The target is the high-potential iron-sulfur protein of Chromatiaceae, or possibly one domain of it.

Target sequence: VPANAVTESDPAAVALKYHRDAASSERVAAARPGLPPEEQHCENCQFMNPDSAAADWKGCQLFPGKLINLSGWCASWTLRAG

Starting nanobody (VHH), numbered sequentially along the chain: EVQLVESGGGQVETGGSLRLSCQASGSIEDLLLVAWFRQRPGKEREFVATILTFNGITTYGSSVKGRFTISRDNAKSTVYLQMNSLKPEDTAVYYCYALYEKGDSWGQGTQVTVSS

All structures and changes in binding described here come from computer prediction, and none has been measured at the bench.

The first variant, Glu101Asn, changes a CDR3 residue of the nanobody that rests against the target's Pro64. Predicted binding is unchanged, so the starting sequence remains the working design. The shorter Asn only grazes Pro64, while the binder's Thr59 gains a hydrogen bond to the backbone of target Ala15. Proline offers no charge to pair with, which may explain why the carboxylate is dispensable.

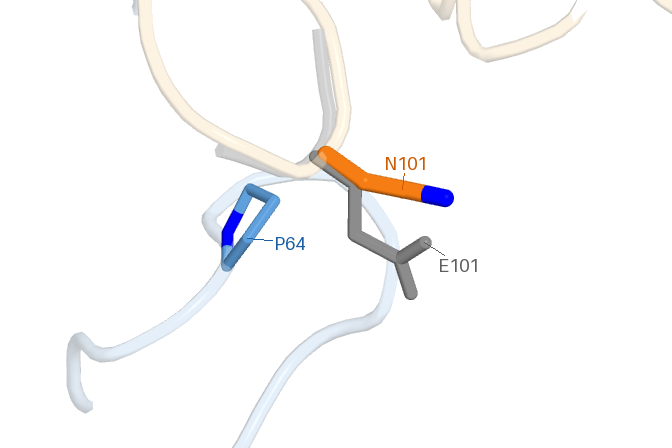
Glu101Asn beside target Pro64, with the old side chain in gray, the new one in orange and target residues in blue. Here and below, any dashes link polar atoms that lie close in one sampled model; the text follows the consensus of the predictions, so the two can differ.

Glu101Lys reverses the charge at the same site beside Pro64. The change is predicted to be harmless but brings no gain, and it is not kept. Lys makes only a glancing contact with the proline, so this position seems indifferent to the sign of its charge.

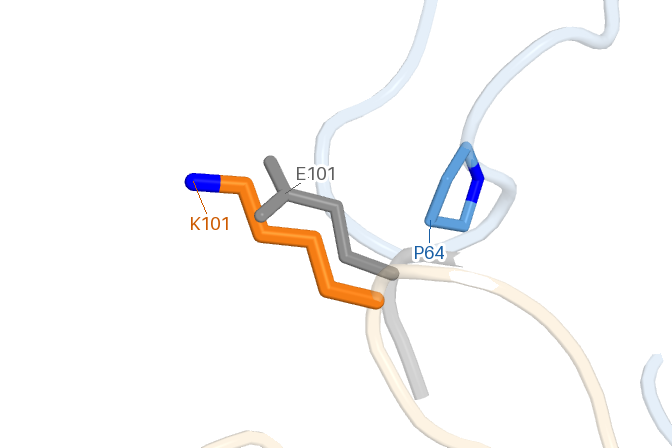
Glu101Lys near target Pro64.

Leu33Pro/Ala35Ser/Thr50Val/Leu99Val alters all three CDRs. Leu33 lies against target Leu16 and Leu99 against Ala12; Ala35 brushes Ala15, and Thr50 both contacts Ala15 and hydrogen-bonds to its backbone. The variant scores far below the working design, with no reliable binding mode. Val lacks the hydroxyl of Thr, and Pro restricts the backbone, so either could disturb the fit to this short target helix, but the four changes cannot be separated.

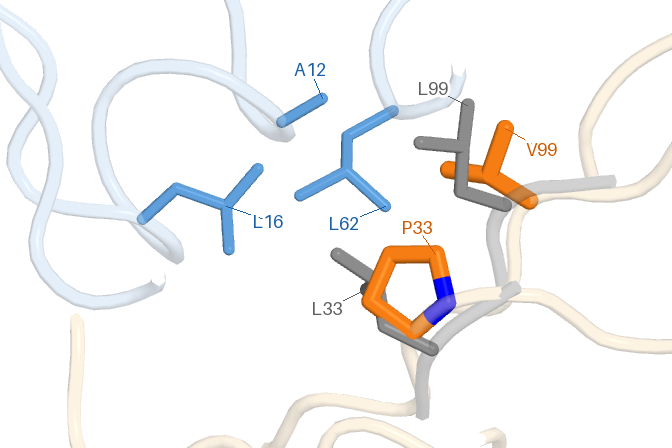
Leu99Val and Leu33Pro, overlaid on the earlier design's pose, with target Ala12, Leu16 and Leu62.

In Leu32Thr/Thr50Ile/Phe54Ser/Tyr97Trp, Thr50 at target Ala15 is replaced along with three other contact residues: Leu32 on target Pro64, Phe54 on target Phe47 and Leu62, and Tyr97 on Pro11 and Ala12. Predicted binding is greatly reduced, and the complex cannot be placed with confidence. Trading two hydrophobic side chains for small polar ones while again removing the Thr50 hydroxyl probably costs too much of the interface at once.

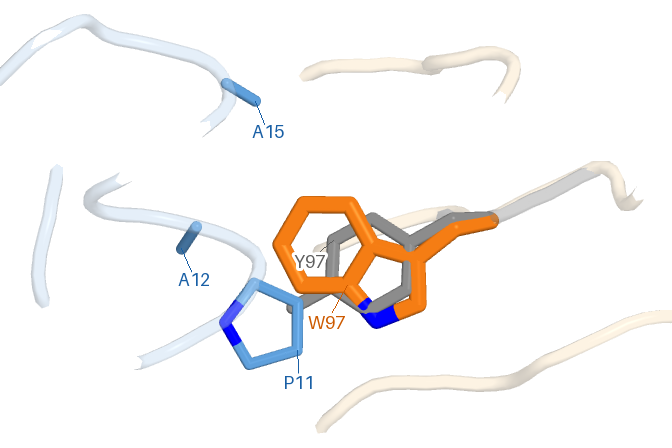
Tyr97Trp, superimposed on the earlier design's pose, with target Pro11, Ala12 and Ala15.

Thr59Asp puts an acid in CDR2, where Thr lies along the target's Lys17. The modelled interaction stays about as strong, and the working design keeps Thr. Asp holds the contact and forms a salt bridge with Lys17, but the binder's Thr50 loses its hydrogen bond to Ala15. The gain and the loss may cancel, a reminder to look at the neighbors of any new bond.

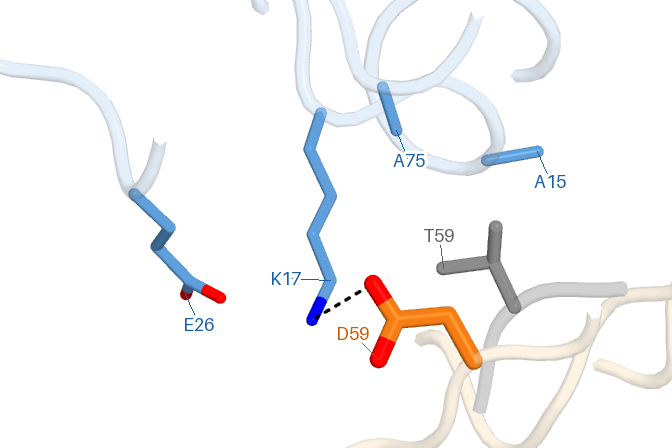
Thr59Asp among target Ala15, Lys17, Glu26 and Ala75.

Leu32Trp/Tyr100Met enlarges the CDR1 residue on target Pro64 and replaces a CDR3 residue that has no consistent contact with the target. This pair comes out behind in the prediction. Trp still meets Pro64, and Met remains out of contact, so the contacts do not explain the loss. The indole may fit awkwardly, or Tyr100 may help to shape its own loop.

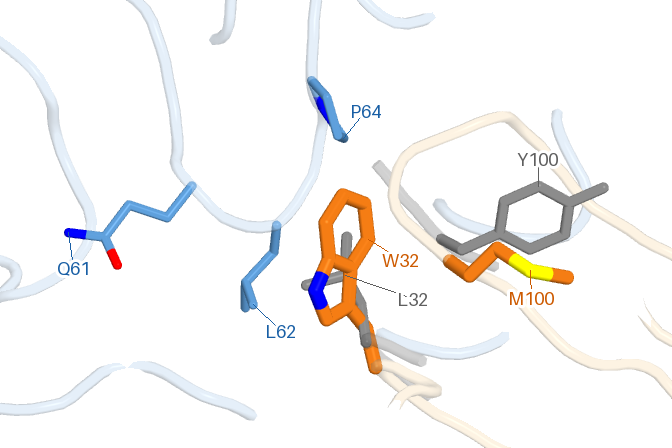
Leu32Trp and Tyr100Met, with target Gln61, Leu62 and Pro64.

Glu101Val offers the target's Pro64 a small hydrophobic neighbor in place of the acid. It scores level with the working design and is set aside. Val touches the proline only lightly. With acidic, basic, amide and aliphatic side chains all faring alike, position 101 appears to contribute little.

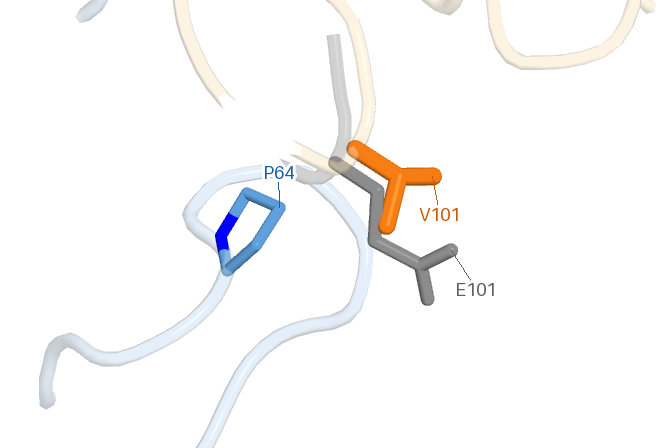
Glu101Val next to target Pro64.

Leu32Tyr/Leu52Trp introduces aromatic rings at Leu32, on target Pro64, and at CDR2's Leu52, which skims target Leu16 and Ser76. The combination is predicted to be very harmful, and no dependable arrangement of the complex emerges. Crowding is a plausible cause: a residue that makes little contact does not necessarily have room to grow.

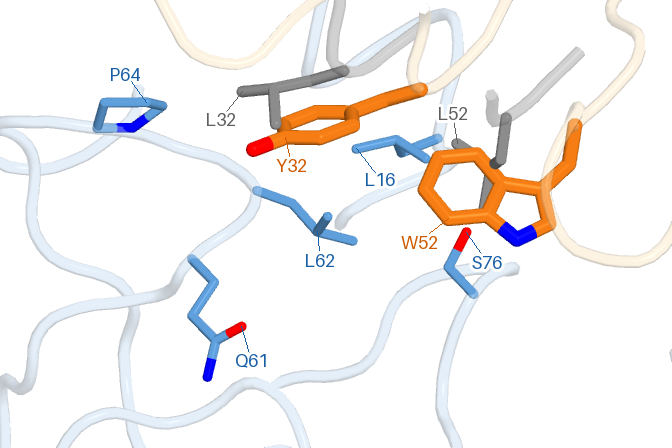
Leu52Trp and Leu32Tyr, with target Leu16, Gln61, Leu62, Pro64 and Ser76.

Ile57Ala trims a CDR2 side chain that just reaches the target's Arg32. Predicted binding is essentially the same, and the change is not adopted. Ala has no lasting contact with the target, which suggests that the hydrophobic bulk of Ile does little beside this charged residue.

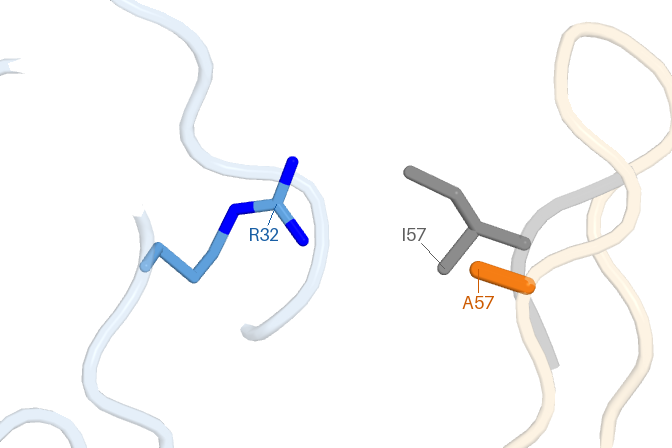
Ile57Ala near target Arg32.

Leu32Ile/Leu33Phe reshapes adjacent CDR1 residues, which touch target Pro64 and Leu16 respectively. Predicted binding is improved, and this variant becomes the working design. Ile32 now contacts Leu62 as well as Pro64, and Phe33 spreads across Ala12, Ala15 and Leu16. The binder's Leu52 also settles against target Leu62. Alanines leave a shallow nonpolar surface that a flat ring can cover, so fuller hydrophobic packing is the likely reason, although neither change is tested alone.

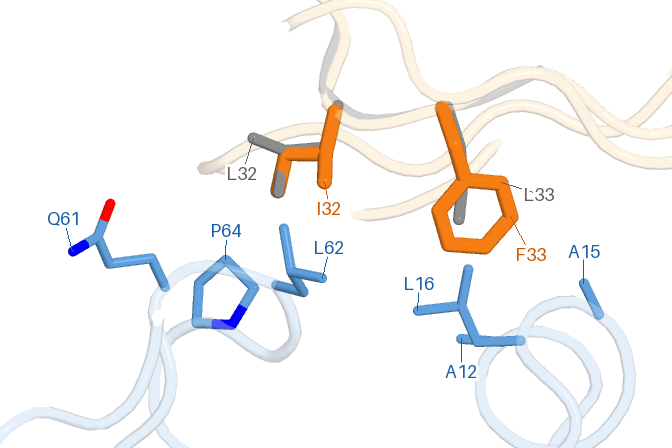
Leu33Phe and Leu32Ile, with target Ala12, Ala15, Leu16, Gln61, Leu62 and Pro64.

Leu99Tyr replaces the CDR3 leucine that sits against target Ala12. The modelled interaction gets stronger, and Tyr99 is carried forward. The longer side chain keeps Ala12 and reaches the target's Phe63, while the binder's Tyr97 gains a hydrogen bond to the Ala12 backbone. Here the gain belongs to a single change, probably because the ring spans the gap between the target's helix and its neighboring loop.

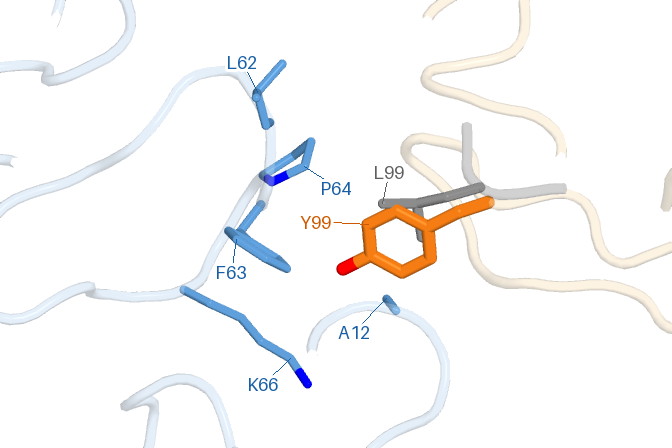
Leu99Tyr with target Ala12, Leu62, Phe63, Pro64 and Lys66.

Phe33Gln/Ala35Ile/Tyr97Pro/Tyr99Pro changes the residues gathered around that helix. Phe33 covers target Ala12, Ala15 and Leu16, and Ala35 grazes Ala15. Tyr97 contacts Pro11 and bonds to Ala12, and Tyr99 links Ala12 with Phe63. The variant falls far behind in the prediction, and the nanobody docks differently. Gln33 hydrogen-bonds to target Ser76, Ile35 brushes Arg32 and Thr78, and neither proline holds a contact. Removing the aromatic cluster presumably leaves too little to anchor the original pose.

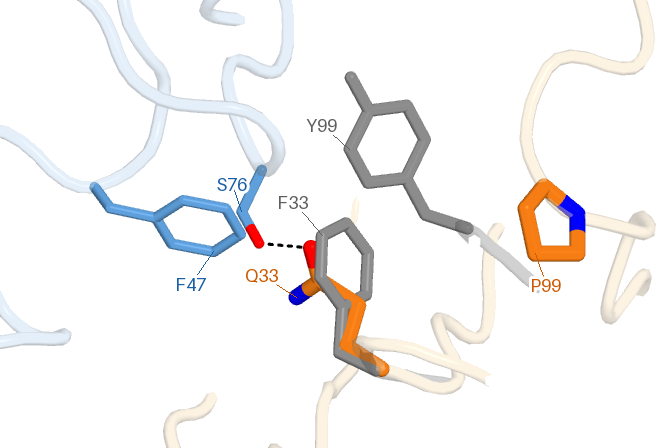
Phe33Gln and Tyr99Pro, with the old binder overlaid on the new pose, and target Phe47 and Ser76.

Ile32Val/Phe54Met/Ile57Val/Tyr97Phe makes conservative changes at four sites. Ile32 touches target Leu62 and Pro64, Phe54 touches target Phe47, Ile57 skims Arg32 and Thr78, and Tyr97 meets Pro11 and Ala12. Together they are predicted to be harmless, though no better, and the working design stands. Val32, Met54 and Phe97 retain the same packing partners, Val57 still grazes Arg32, and the binder's Leu52 gains contact with Ser76. Phe97 cannot make the hydrogen bond to Ala12, so the ring seems to matter more than the hydroxyl.

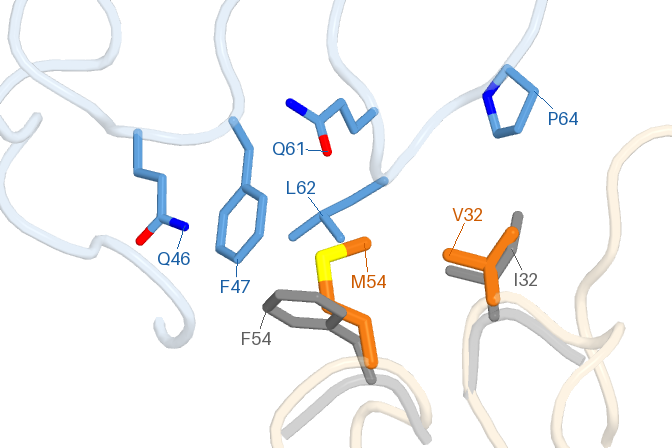
Ile32Val and Phe54Met, with target Gln46, Phe47, Gln61, Leu62 and Pro64.

Phe33Trp/Asn55Ile/Thr59Val/Tyr97Ser enlarges one ring on the target helix, at Ala12, Ala15 and Leu16, and removes another from Pro11 and Ala12. It also replaces Asn55, which brushes target Phe47, and Thr59, which lies against Lys17 and Ala75. Predicted binding drops sharply, leaving no trustworthy docked structure. Ser is too short to cover what Tyr97 does, and Trp may overfill its site, though the other changes could share the blame.

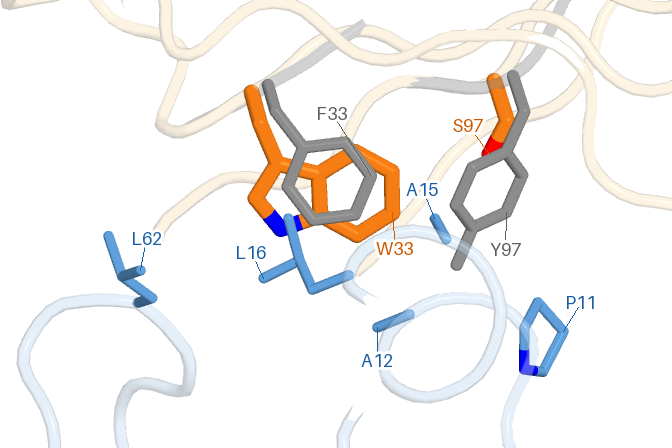
Phe33Trp and Tyr97Ser, with target Pro11, Ala12, Ala15, Leu16 and Leu62.

Thr53Ile/Ile57Asp/Glu101Asn/Lys102Asn acts on the margins of the interface. Thr53 and Lys102 have no regular target partners, Ile57 lightly touches Arg32 and Thr78, and Glu101 rests on Pro64. The variant scores above the working design and replaces it, with all four changes kept. Asp57 forms a salt bridge with target Arg32, Asn101 stays on Pro64, and Ile53 and Asn102 remain out of contact. The binder's framework Phe37 also picks up contact with Val14. Charge pairing is an attractive explanation, since shrinking Ile57 to Ala made no difference earlier, but no variant isolates it.

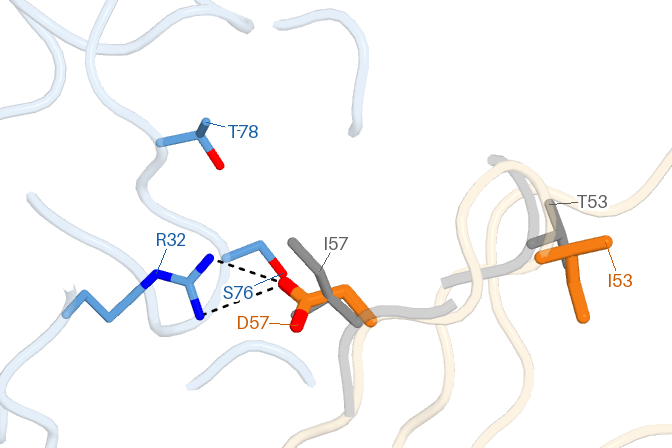
Ile57Asp and Thr53Ile, with target Arg32, Ser76 and Thr78.

Phe33Trp/Thr50Phe/Leu52Ser/Tyr97Ser again changes Phe33 and Tyr97 on the target helix. It also replaces Thr50, bonded to the Ala15 backbone, and Leu52, in light contact with Leu16, Leu62 and Ser76. The modelled interaction gets much weaker, and no convincing pose is found. Phe50 cannot supply the side-chain hydrogen bond and may clash with the helix. Both variants containing Phe33Trp and Tyr97Ser fare badly, which casts suspicion on the pair without singling out either member.

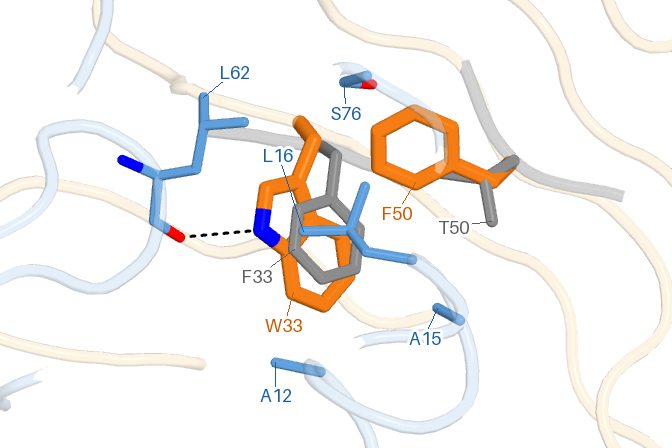
Phe33Trp and Thr50Phe, with target Ala12, Ala15, Leu16, Leu62 and Ser76.

Ile32Trp/Thr59Ser enlarges the residue on target Leu62 and Pro64 and shortens the one along Lys17 and Ala75. Predicted binding is much reduced, and the variant is discarded. Trp32 lies against Gln61 and Leu62 instead of Pro64, and Ser59 keeps only a faint hold on its partners. The binder's Tyr99 shifts from Phe63 to Pro64, and Leu52 meets Ser76. The indole appears to disturb the surrounding packing. Every variant with a ring at position 32 scores lower, although each carries a second change.

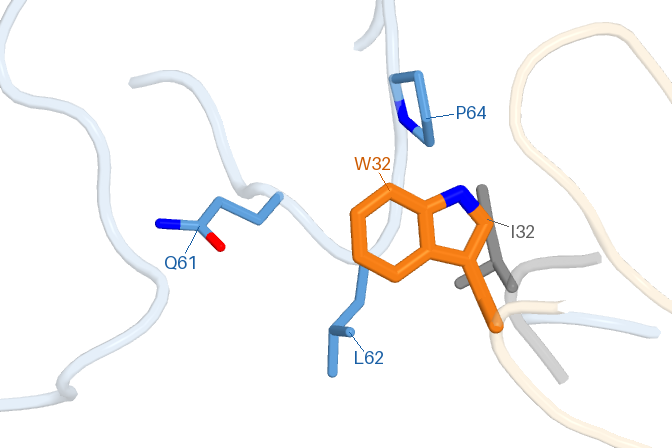
Ile32Trp with target Gln61, Leu62 and Pro64.

The best design overall is therefore the starting nanobody with Leu32Ile/Leu33Phe/Thr53Ile/Ile57Asp/Leu99Tyr/Glu101Asn/Lys102Asn. Its predicted binding is greatly improved over the start, and its interface is modelled with confidence.

Final sequence: EVQLVESGGGQVETGGSLRLSCQASGSIEDLIFVAWFRQRPGKEREFVATILIFNGDTTYGSSVKGRFTISRDNAKSTVYLQMNSLKPEDTAVYYCYAYYNNGDSWGQGTQVTVSS

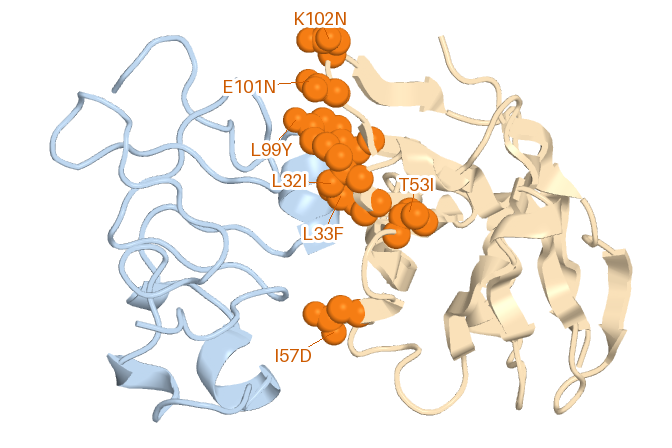
The whole final complex, with the target in pale blue, the binder in pale orange and the side chains that differ from the start as orange spheres.

Against this target, the predictions favor aromatic cover for the helix from Pro11 to Leu16. The binder supplies it with Phe33, Tyr or Phe at 97, and Tyr99, which also reaches target Phe63. The framework residues Phe37, Phe47 and Trp106 complete the cover and are never varied here. Beside target Leu62 and Pro64, position 32 does best with a compact aliphatic side chain such as Ile or Val, while target Phe47 accepts Phe or Met at binder position 54.

The favored polar contacts run from the binder's Thr50 to the Ala15 backbone, from the Tyr60 backbone to Lys17, and from Asp57 to Arg32. Thr59 suits Lys17 and Ala75, with no predicted advantage for Asp, and position 101 tolerates varied chemistry. The changes to avoid, all inferred from combined variants, are large rings at 32 or 52, Trp at 33, loss of the Thr50 hydroxyl, and small, polar or proline replacements in the hydrophobic cluster at 33, 97 and 99.